User: A phenylalanine side chain marks a hydrophobic patch on the helices of our target, methylated-DNA--[protein]-cysteine S-methyltransferase from Peptoniphilus. The design is a 91-residue minibinder.

Target: MNKEVFETSISWLNIYFNGENPHFLPKYSLGEISDFRQLVYGDLLKLSFGEVAFYSYIGEKIAVKKNINSMSSRAVGTAIGKNPISIIIPCHRIIRKDLNIGNYDGGFENKKNLLELEGNTIKDFKIVK

Starting binder: RWEAFDRIARKYEDRPRLADNLERLKGRIARALEESTSPEDRDYRLISQLISTSAIMIVVEFLASGERVSAEEFRELFEEYREAVEELLRE

Structure prediction before any mutation:
Amino acid sequence: MNKEVFETSISWLNIYFNGENPHFLPKYSLGEISDFRQLVYGDLLKLSFGEVAFYSYIGEKIAVKKNINSMSSRAVGTAIGKNPISIIIPCHRIIRKDLNIGNYDGGFENKKNLLELEGNTIKDFKIVK
Amino acid sequence: RWEAFDRIARKYEDRPRLADNLERLKGRIARALEESTSPEDRDYRLISQLISTSAIMIVVEFLASGERVSAEEFRELFEEYREAVEELLRE
């Protein structure tokens, strides 16, 4: 396997899990995924360390790109749940409009830990910062 | 075929969330092998799945417990999975 990509990815994880913002992104492959999923993950990657956004925000970005009136938040949520590269594609930074952080791969606690690592404060299942 | 992965699963059998992630990794690896278009594309897909799975395992088992995770622990876990994948590729 490619040694350089392997070492770069480990370096990224070490920086991230020490609670710091890596200033690079390791190379990765999503394989063949739908155009919709490519758009969703592209917009997720624009979310910065410590930032959160709503499912509706992603839907609005995609609606503009596709020149349509609206995009289903449910369809966005489904694409987020199919994220093949957790953490590197930061789907944990997407929360519900009521500020509830919602579900995540492996459960709520994983999402809470990632969001707190990034400097957010969670109280009663909600972001309070 | 999955002997190296079964050895890892036994090592972590007292941590069922890690075992679940290992089973999901098997499916992701099988798909990466089926869908890859070149040895380079295969390597990127496989590394992506190993990194993602290892990162989730660390979050699940180490950050939640308040334990610190060293650079060496990250590397050791990832190397264990990488070796399992390379064993699979050798057949």

How are changes to the binder judged?

Expert: Each trial is compared with the best design so far, the reference. All structures and outcomes are computed predictions, with no binding measurements behind them.

User: Binder helix 3 has Tyr44 against target Val5 and Lys27, and Leu46 grazing target Met1. Any binding benefit from tyrosine 44 to leucine with leucine 46 to arginine?

Expert: None. The pair is a large predicted liability, leaving no reliable bound arrangement. Position 46 may need a hydrophobic side chain, though its slight target contact doesn't explain why.

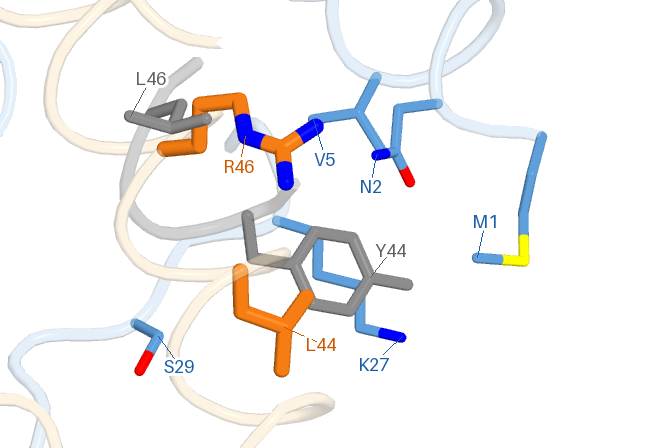
Tyrosine 44 to leucine and leucine 46 to arginine, old side chains gray and new orange, with target Met1, Val5 and Lys27 blue. In every panel, a dashed line is a polar contact in that particular model; some don't hold up in repeat predictions, and the text doesn't count them.

User: Further along, Ala55 meets target Phe17, and Ile56 meets target Ser86 and Tyr104. After alanine 55 to methionine and isoleucine 56 to threonine, does the binder bind more or less avidly?

Expert: Less avidly, the prediction suggests. Methionine reaches target Trp12, Leu13, Phe17, Ile87 and Ile88, but threonine hardly engages and binder Ile51 loses target Leu13. Extra bulk at 55 may crowd its neighbors.

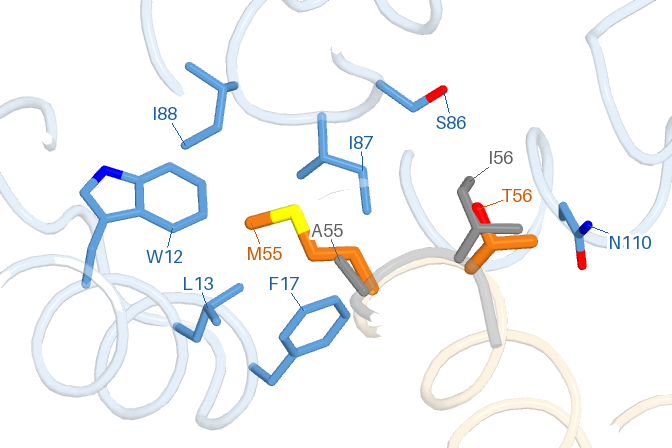
Alanine 55 to methionine and isoleucine 56 to threonine, with target Leu13, Phe17 and Ser86.

User: Binder Val59 and Leu63 share target Phe17, and Val59 also touches target Asn110 and Leu114. What is expected from valine 59 to leucine with leucine 63 to glycine?

Expert: Probably unchanged binding. Leu59 keeps target Phe17 and Leu114, while glycine makes no lasting contact. Either Leu63 contributes little or the changes offset each other.

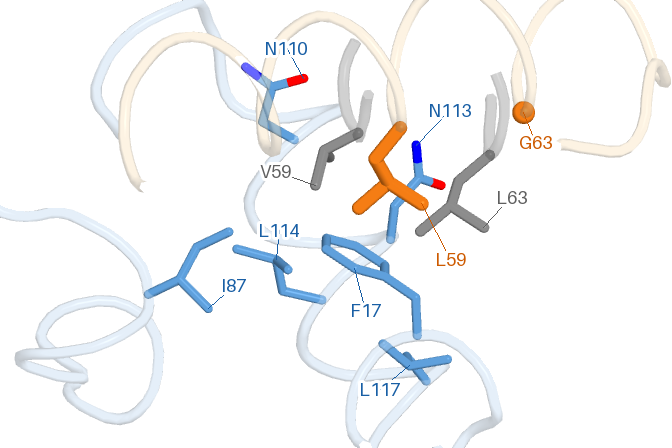
Valine 59 to leucine and leucine 63 to glycine, with target Phe17 and Leu114.

User: Binder Ser48 hydrogen-bonds to target Ser29's backbone and touches target Ile85; Phe78, in helix 4, covers target Phe6 and Ile10. Do serine 48 to glutamine and phenylalanine 78 to alanine make a weaker binder?

Expert: No, predicted binding is about the same. Both replacements keep those partners, which may explain the tolerance.

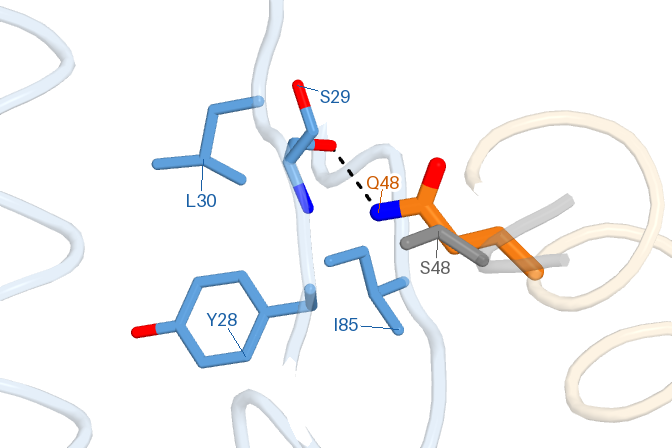
Serine 48 to glutamine, with target Ser29 and Ile85.

User: Binder Ser52 touches target Ile85 and hydrogen-bonds to target Ser86's backbone; binder Glu86 skims target Met1. With serine 52 to proline and glutamate 86 to methionine, would the complex be more or less stable?

Expert: Less stable, as modelled, and the binder's placement becomes uncertain. Proline removes the hydroxyl and can distort a helix, making it the likelier cause.

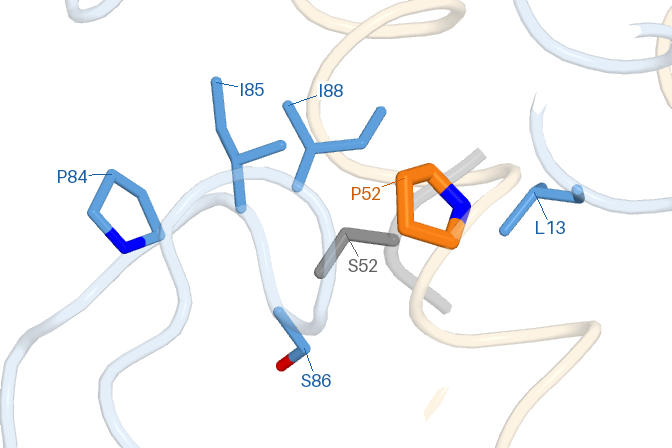
Serine 52 to proline, with target Ile85 and Ser86.

User: Binder Arg17, in helix 2, brushes target Gly106 and Asn110; Val59 rests on target Phe17, Asn110 and Leu114. Any benefit from arginine 17 to glutamate with valine 59 to proline?

Expert: No predicted benefit, no harm. Glutamate has no steady partner and proline keeps only target Phe17. New links may compensate, including a salt bridge from binder Arg68 to target Glu20.

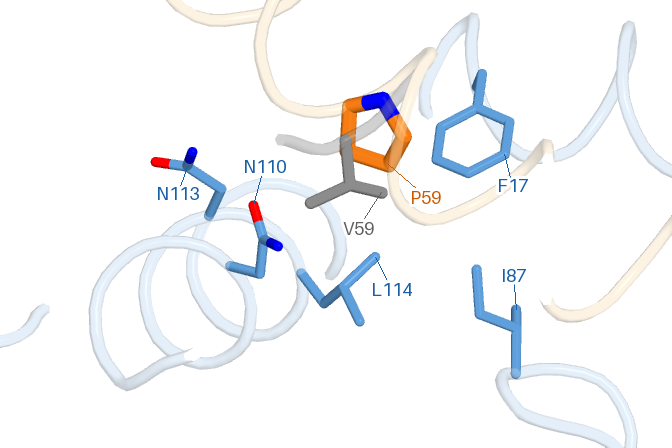
Valine 59 to proline, with target Phe17, Asn110 and Leu114.

User: Binder Val59 sits in that same patch, while Ala71 in helix 4 just reaches target Asn14. After valine 59 to leucine and alanine 71 to valine, is binding more or less avid?

Expert: More avid, by prediction, so this becomes the reference. Leucine keeps target Phe17, Asn110 and Leu114, and Val71 settles against target Leu13 and Asn14. Filling that space plausibly helps, although the change at 71 isn't isolated.

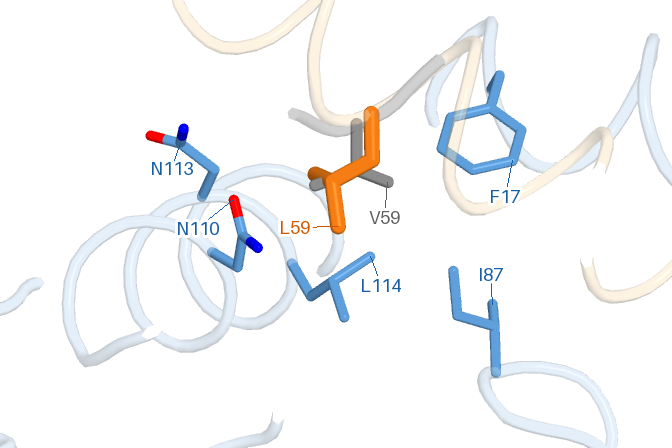
Valine 59 to leucine, with target Phe17, Asn110 and Leu114.

User: Binder Asn21, in helix 2, has no regular target partner; Tyr44 lies against target Val5 and Lys27. What is the expected outcome of asparagine 21 to phenylalanine with tyrosine 44 to leucine?

Expert: Probably improved binding, and both carry forward. Phenylalanine adds contact with target Asp105, while leucine keeps tyrosine's partners. Since Leu44 is acceptable here, Arg46 looks responsible for the first trial's result.

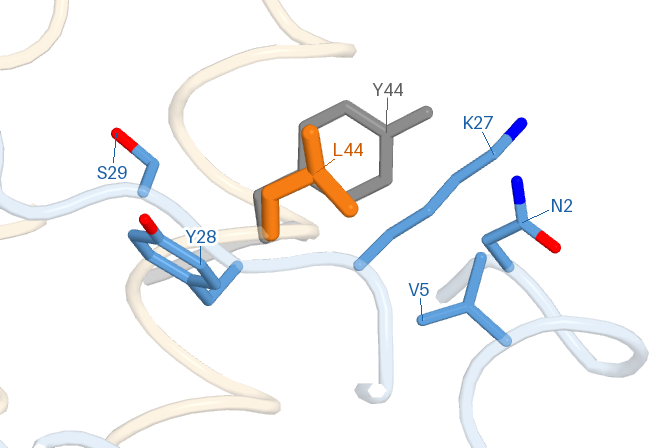
Tyrosine 44 to leucine, with target Val5 and Lys27.

User: Binder Ile51 nestles among target Ser9, Leu13 and Ile88; Leu59 now touches target Asn110 and Leu114. Do isoleucine 51 to valine and leucine 59 to phenylalanine weaken binding?

Expert: Yes, it is predicted to be weaker. Valine loses target Ser9, and phenylalanine trades target Asn110 for Phe17. One position may be underfilled, or the other overfilled.

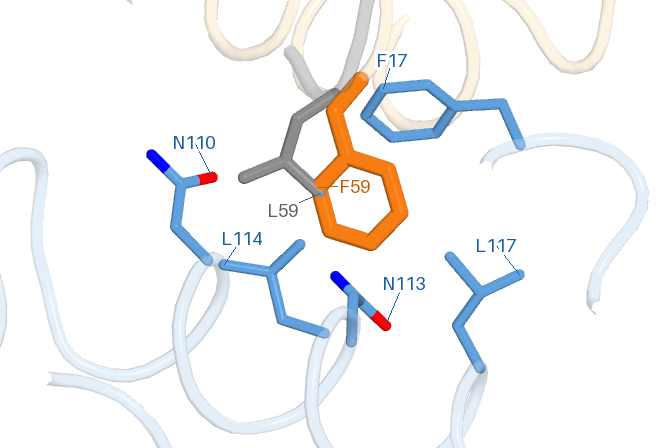
Leucine 59 to phenylalanine, with target Phe17 and Leu114.

User: Binder Ser48 touches target Tyr28 and bonds to target Ser29's backbone; Phe78 covers target Phe6, Ile10 and Leu13. Would serine 48 to phenylalanine with phenylalanine 78 to aspartate make the complex more or less stable?

Expert: Far less stable in the prediction, with no dependable docking. Phenylalanine cannot supply serine's hydrogen bond, and aspartate brings charge to a greasy patch. Either could be responsible.

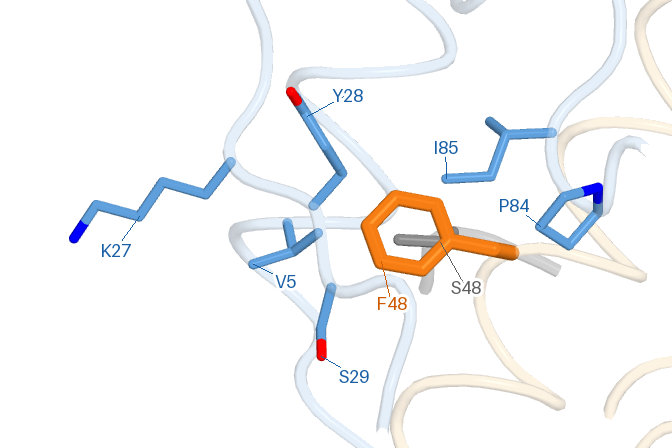
Serine 48 to phenylalanine, with target Tyr28 and Ser29.

User: Binder Val60 grazes target Asn110, and Glu72 grazes target Asn14. Any benefit from valine 60 to isoleucine with glutamate 72 to glutamine?

Expert: Neither benefit nor harm is predicted. Both contacts stay marginal, suggesting these positions are peripheral.

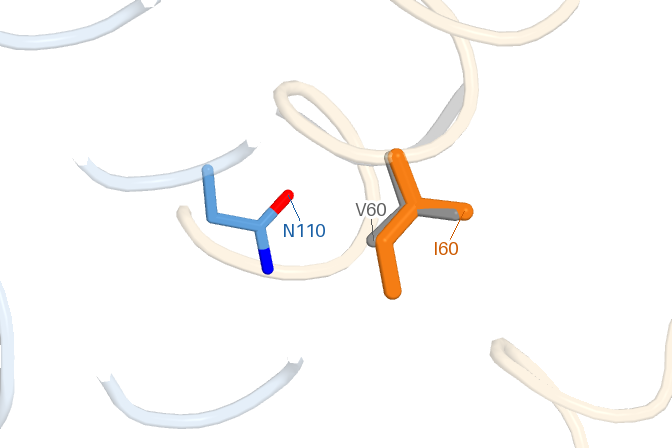
Valine 60 to isoleucine, with target Asn110.

User: Binder Leu46 skims target Met1, while Ile47 presses against target Met1, Asn2, Val5 and Phe6. After leucine 46 to glutamine and isoleucine 47 to valine, is binding more or less avid?

Expert: Far less avid, as computed, without a trustworthy bound position. Shortening Ile47 may loosen the packing, or a polar residue at 46 may unsettle the binder itself.

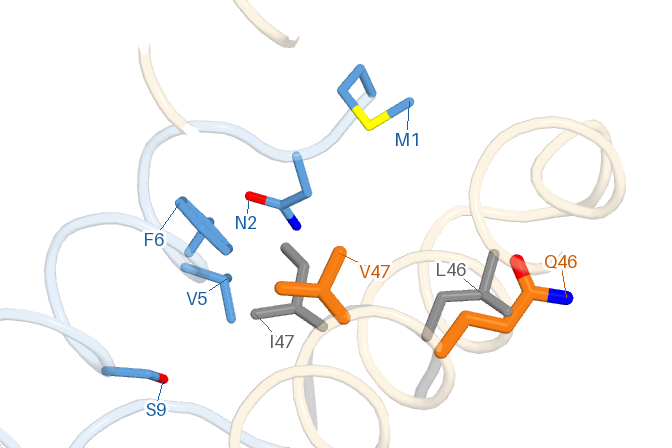
Leucine 46 to glutamine and isoleucine 47 to valine, with target Met1, Val5 and Phe6.

User: Binder Gln49 hydrogen-bonds to target Pro84's backbone; Glu72 brushes target Asn14. What is expected from glutamine 49 to valine with glutamate 72 to histidine?

Expert: Probably diminished binding. Neither replacement holds a target contact, and binder Ser52 loses its bond to target Ser86. Valine, short and branched, may disturb the fit along this target loop.

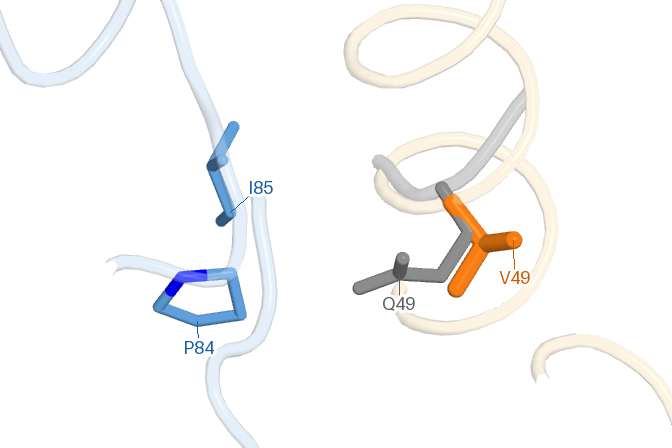
Glutamine 49 to valine, with target Pro84 and Ile85.

User: Binder Leu46 just reaches target Met1, and Val71 rests on target Leu13 and Asn14. Do leucine 46 to aspartate and valine 71 to threonine make a weaker binder?

Expert: Yes, much weaker by prediction, with no convincing placement. Threonine adds polarity at a packed position, but suspicion falls on 46: arginine, glutamine and aspartate there all accompany large losses. Leu46 may support the binder's fold.

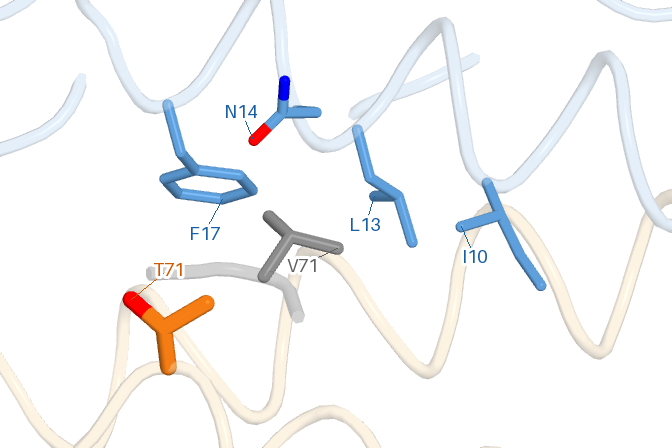
Valine 71 to threonine, overlaid on the reference's pose, with target Leu13 and Asn14.

User: Binder Ala55 now touches target Phe17 and Ile87, and Ile56 touches target Ser86. With alanine 55 to glycine and isoleucine 56 to glutamate, would the complex be more or less stable?

Expert: More stable, as modelled, and both join the reference. Glycine makes only glancing contacts, glutamate hydrogen-bonds to target Ser86, and binder Leu59 regains target Phe17. The new bond, the extra room, or both may help.

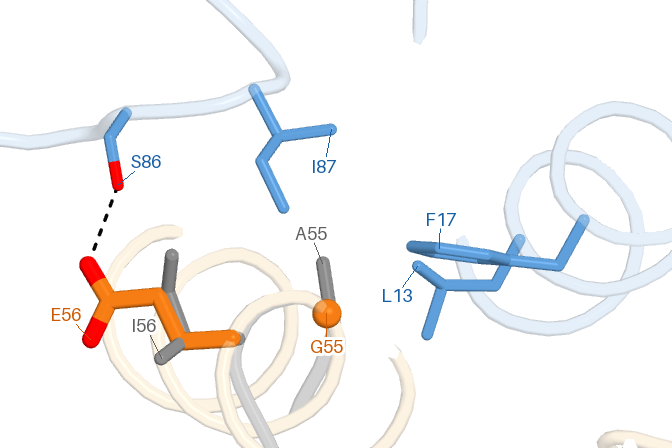
Alanine 55 to glycine and isoleucine 56 to glutamate, with target Phe17, Ser86 and Ile87.

User: Binder Asp20 has no steady target contact; Phe62, in helix 3, leans on target Asn113. Any benefit from aspartate 20 to arginine with phenylalanine 62 to asparagine?

Expert: Yes, a predicted benefit, and both are kept. Arginine finds no target partner, asparagine skims target Phe17 and Asn113, and binder Leu59 gains target Asn113. These contacts don't clearly explain the gain.

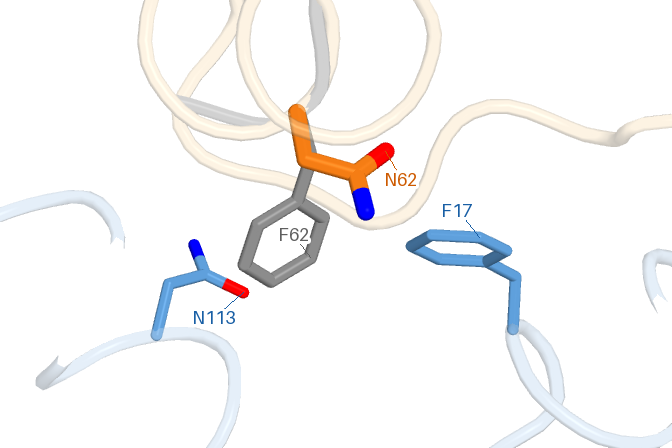
Phenylalanine 62 to asparagine, with target Phe17 and Asn113.

User: Binder loop residues Glu67 and Ser70 have no lasting hold on the target. After glutamate 67 to arginine and serine 70 to isoleucine, is binding more or less avid?

Expert: Apparently neither; predicted binding looks unchanged, presumably because neither replacement engages the target.

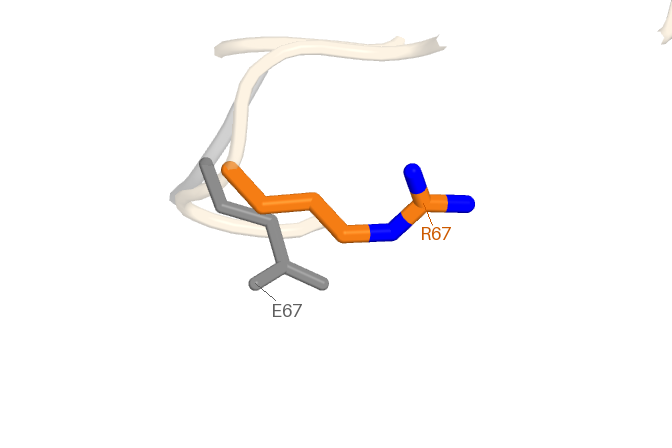
Glutamate 67 to arginine, with no target residue near enough to draw.

User: Binder Leu44 now contacts target Lys27 and Ser29; Glu79, in helix 4, lies near the like-charged target Glu7. What is expected from leucine 44 to valine with glutamate 79 to aspartate?

Expert: Probably unchanged binding. Valine keeps both partners and adds target Tyr28, while aspartate stays near the same negative charge. The chemistry is perhaps too similar to matter.

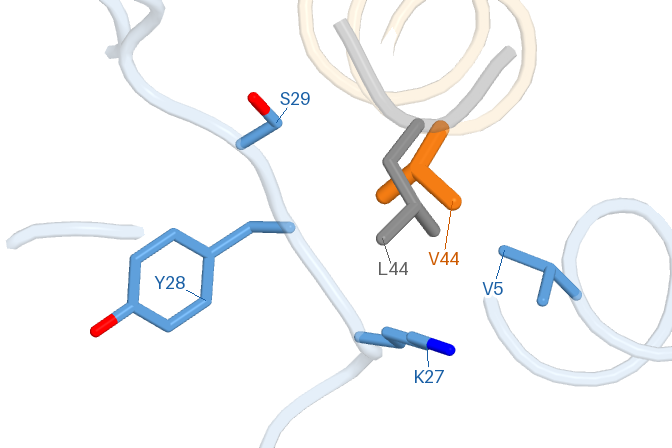
Leucine 44 to valine, with target Lys27, Tyr28 and Ser29.

User: Binder Gln49 bonds to target Pro84's backbone, while Glu67 has no target partner. Do glutamine 49 to tyrosine and glutamate 67 to arginine weaken binding?

Expert: No, computed binding is about level, so the reference stands. Tyrosine lies against target Ile85, and binder Arg24 forms a salt bridge with target Asp105, possibly offsetting the lost hydrogen bond.

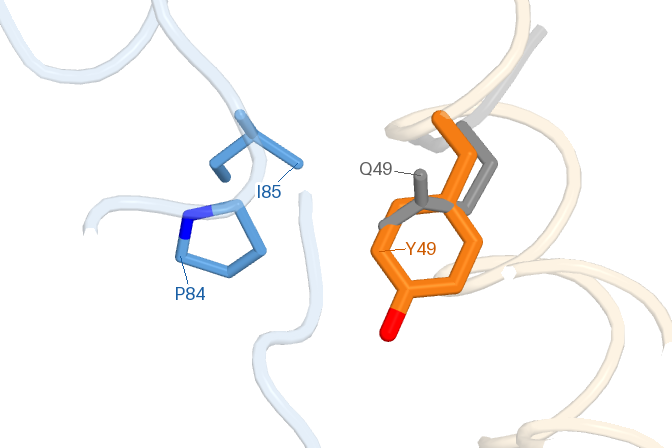
Glutamine 49 to tyrosine, with target Pro84 and Ile85.

User: Which design is best overall?

Expert: The one carrying Arg20, Phe21, Leu44, Gly55, Glu56, Leu59, Asn62 and Val71. It is predicted to bind far better than the start, with a confidently modelled interface.

Final binder: RWEAFDRIARKYEDRPRLARFLERLKGRIARALEESTSPEDRDLRLISQLISTSGEMILVENLASGERVSVEEFRELFEEYREAVEELLRE

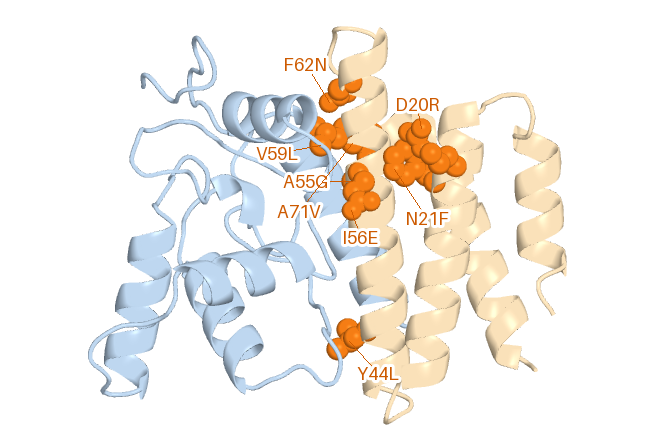
The final complex, target pale blue and binder pale orange, with side chains that differ from the start as orange spheres.

User: What does this target want from a binder?

Expert: The predictions favor medium-sized aliphatic side chains along binder helix 3: Ile47 against the target's N-terminus, Ile51 against target Leu13 and Ile88, and Leu59 against target Phe17 and Leu114. Helix 4 adds Val71 beside target Leu13, Phe78 on target Ile10, and Arg75 paired with target Glu7.

The target's loops favor hydrogen bonding: binder Asp41 and Ser48 with target Ser29, binder Gln49 with target Pro84, and binder Ser52 and Glu56 with target Ser86. Binder position 55 seems best kept tiny, and 46 hydrophobic.

The predictions disfavor binders with polarity at 46, charge at 78, proline at 52, methionine at 55, phenylalanine at 48 or 59, threonine at 56 or 71, or valine at 47, 49 or 51. Because the changes come in pairs, each single-position preference remains an inference.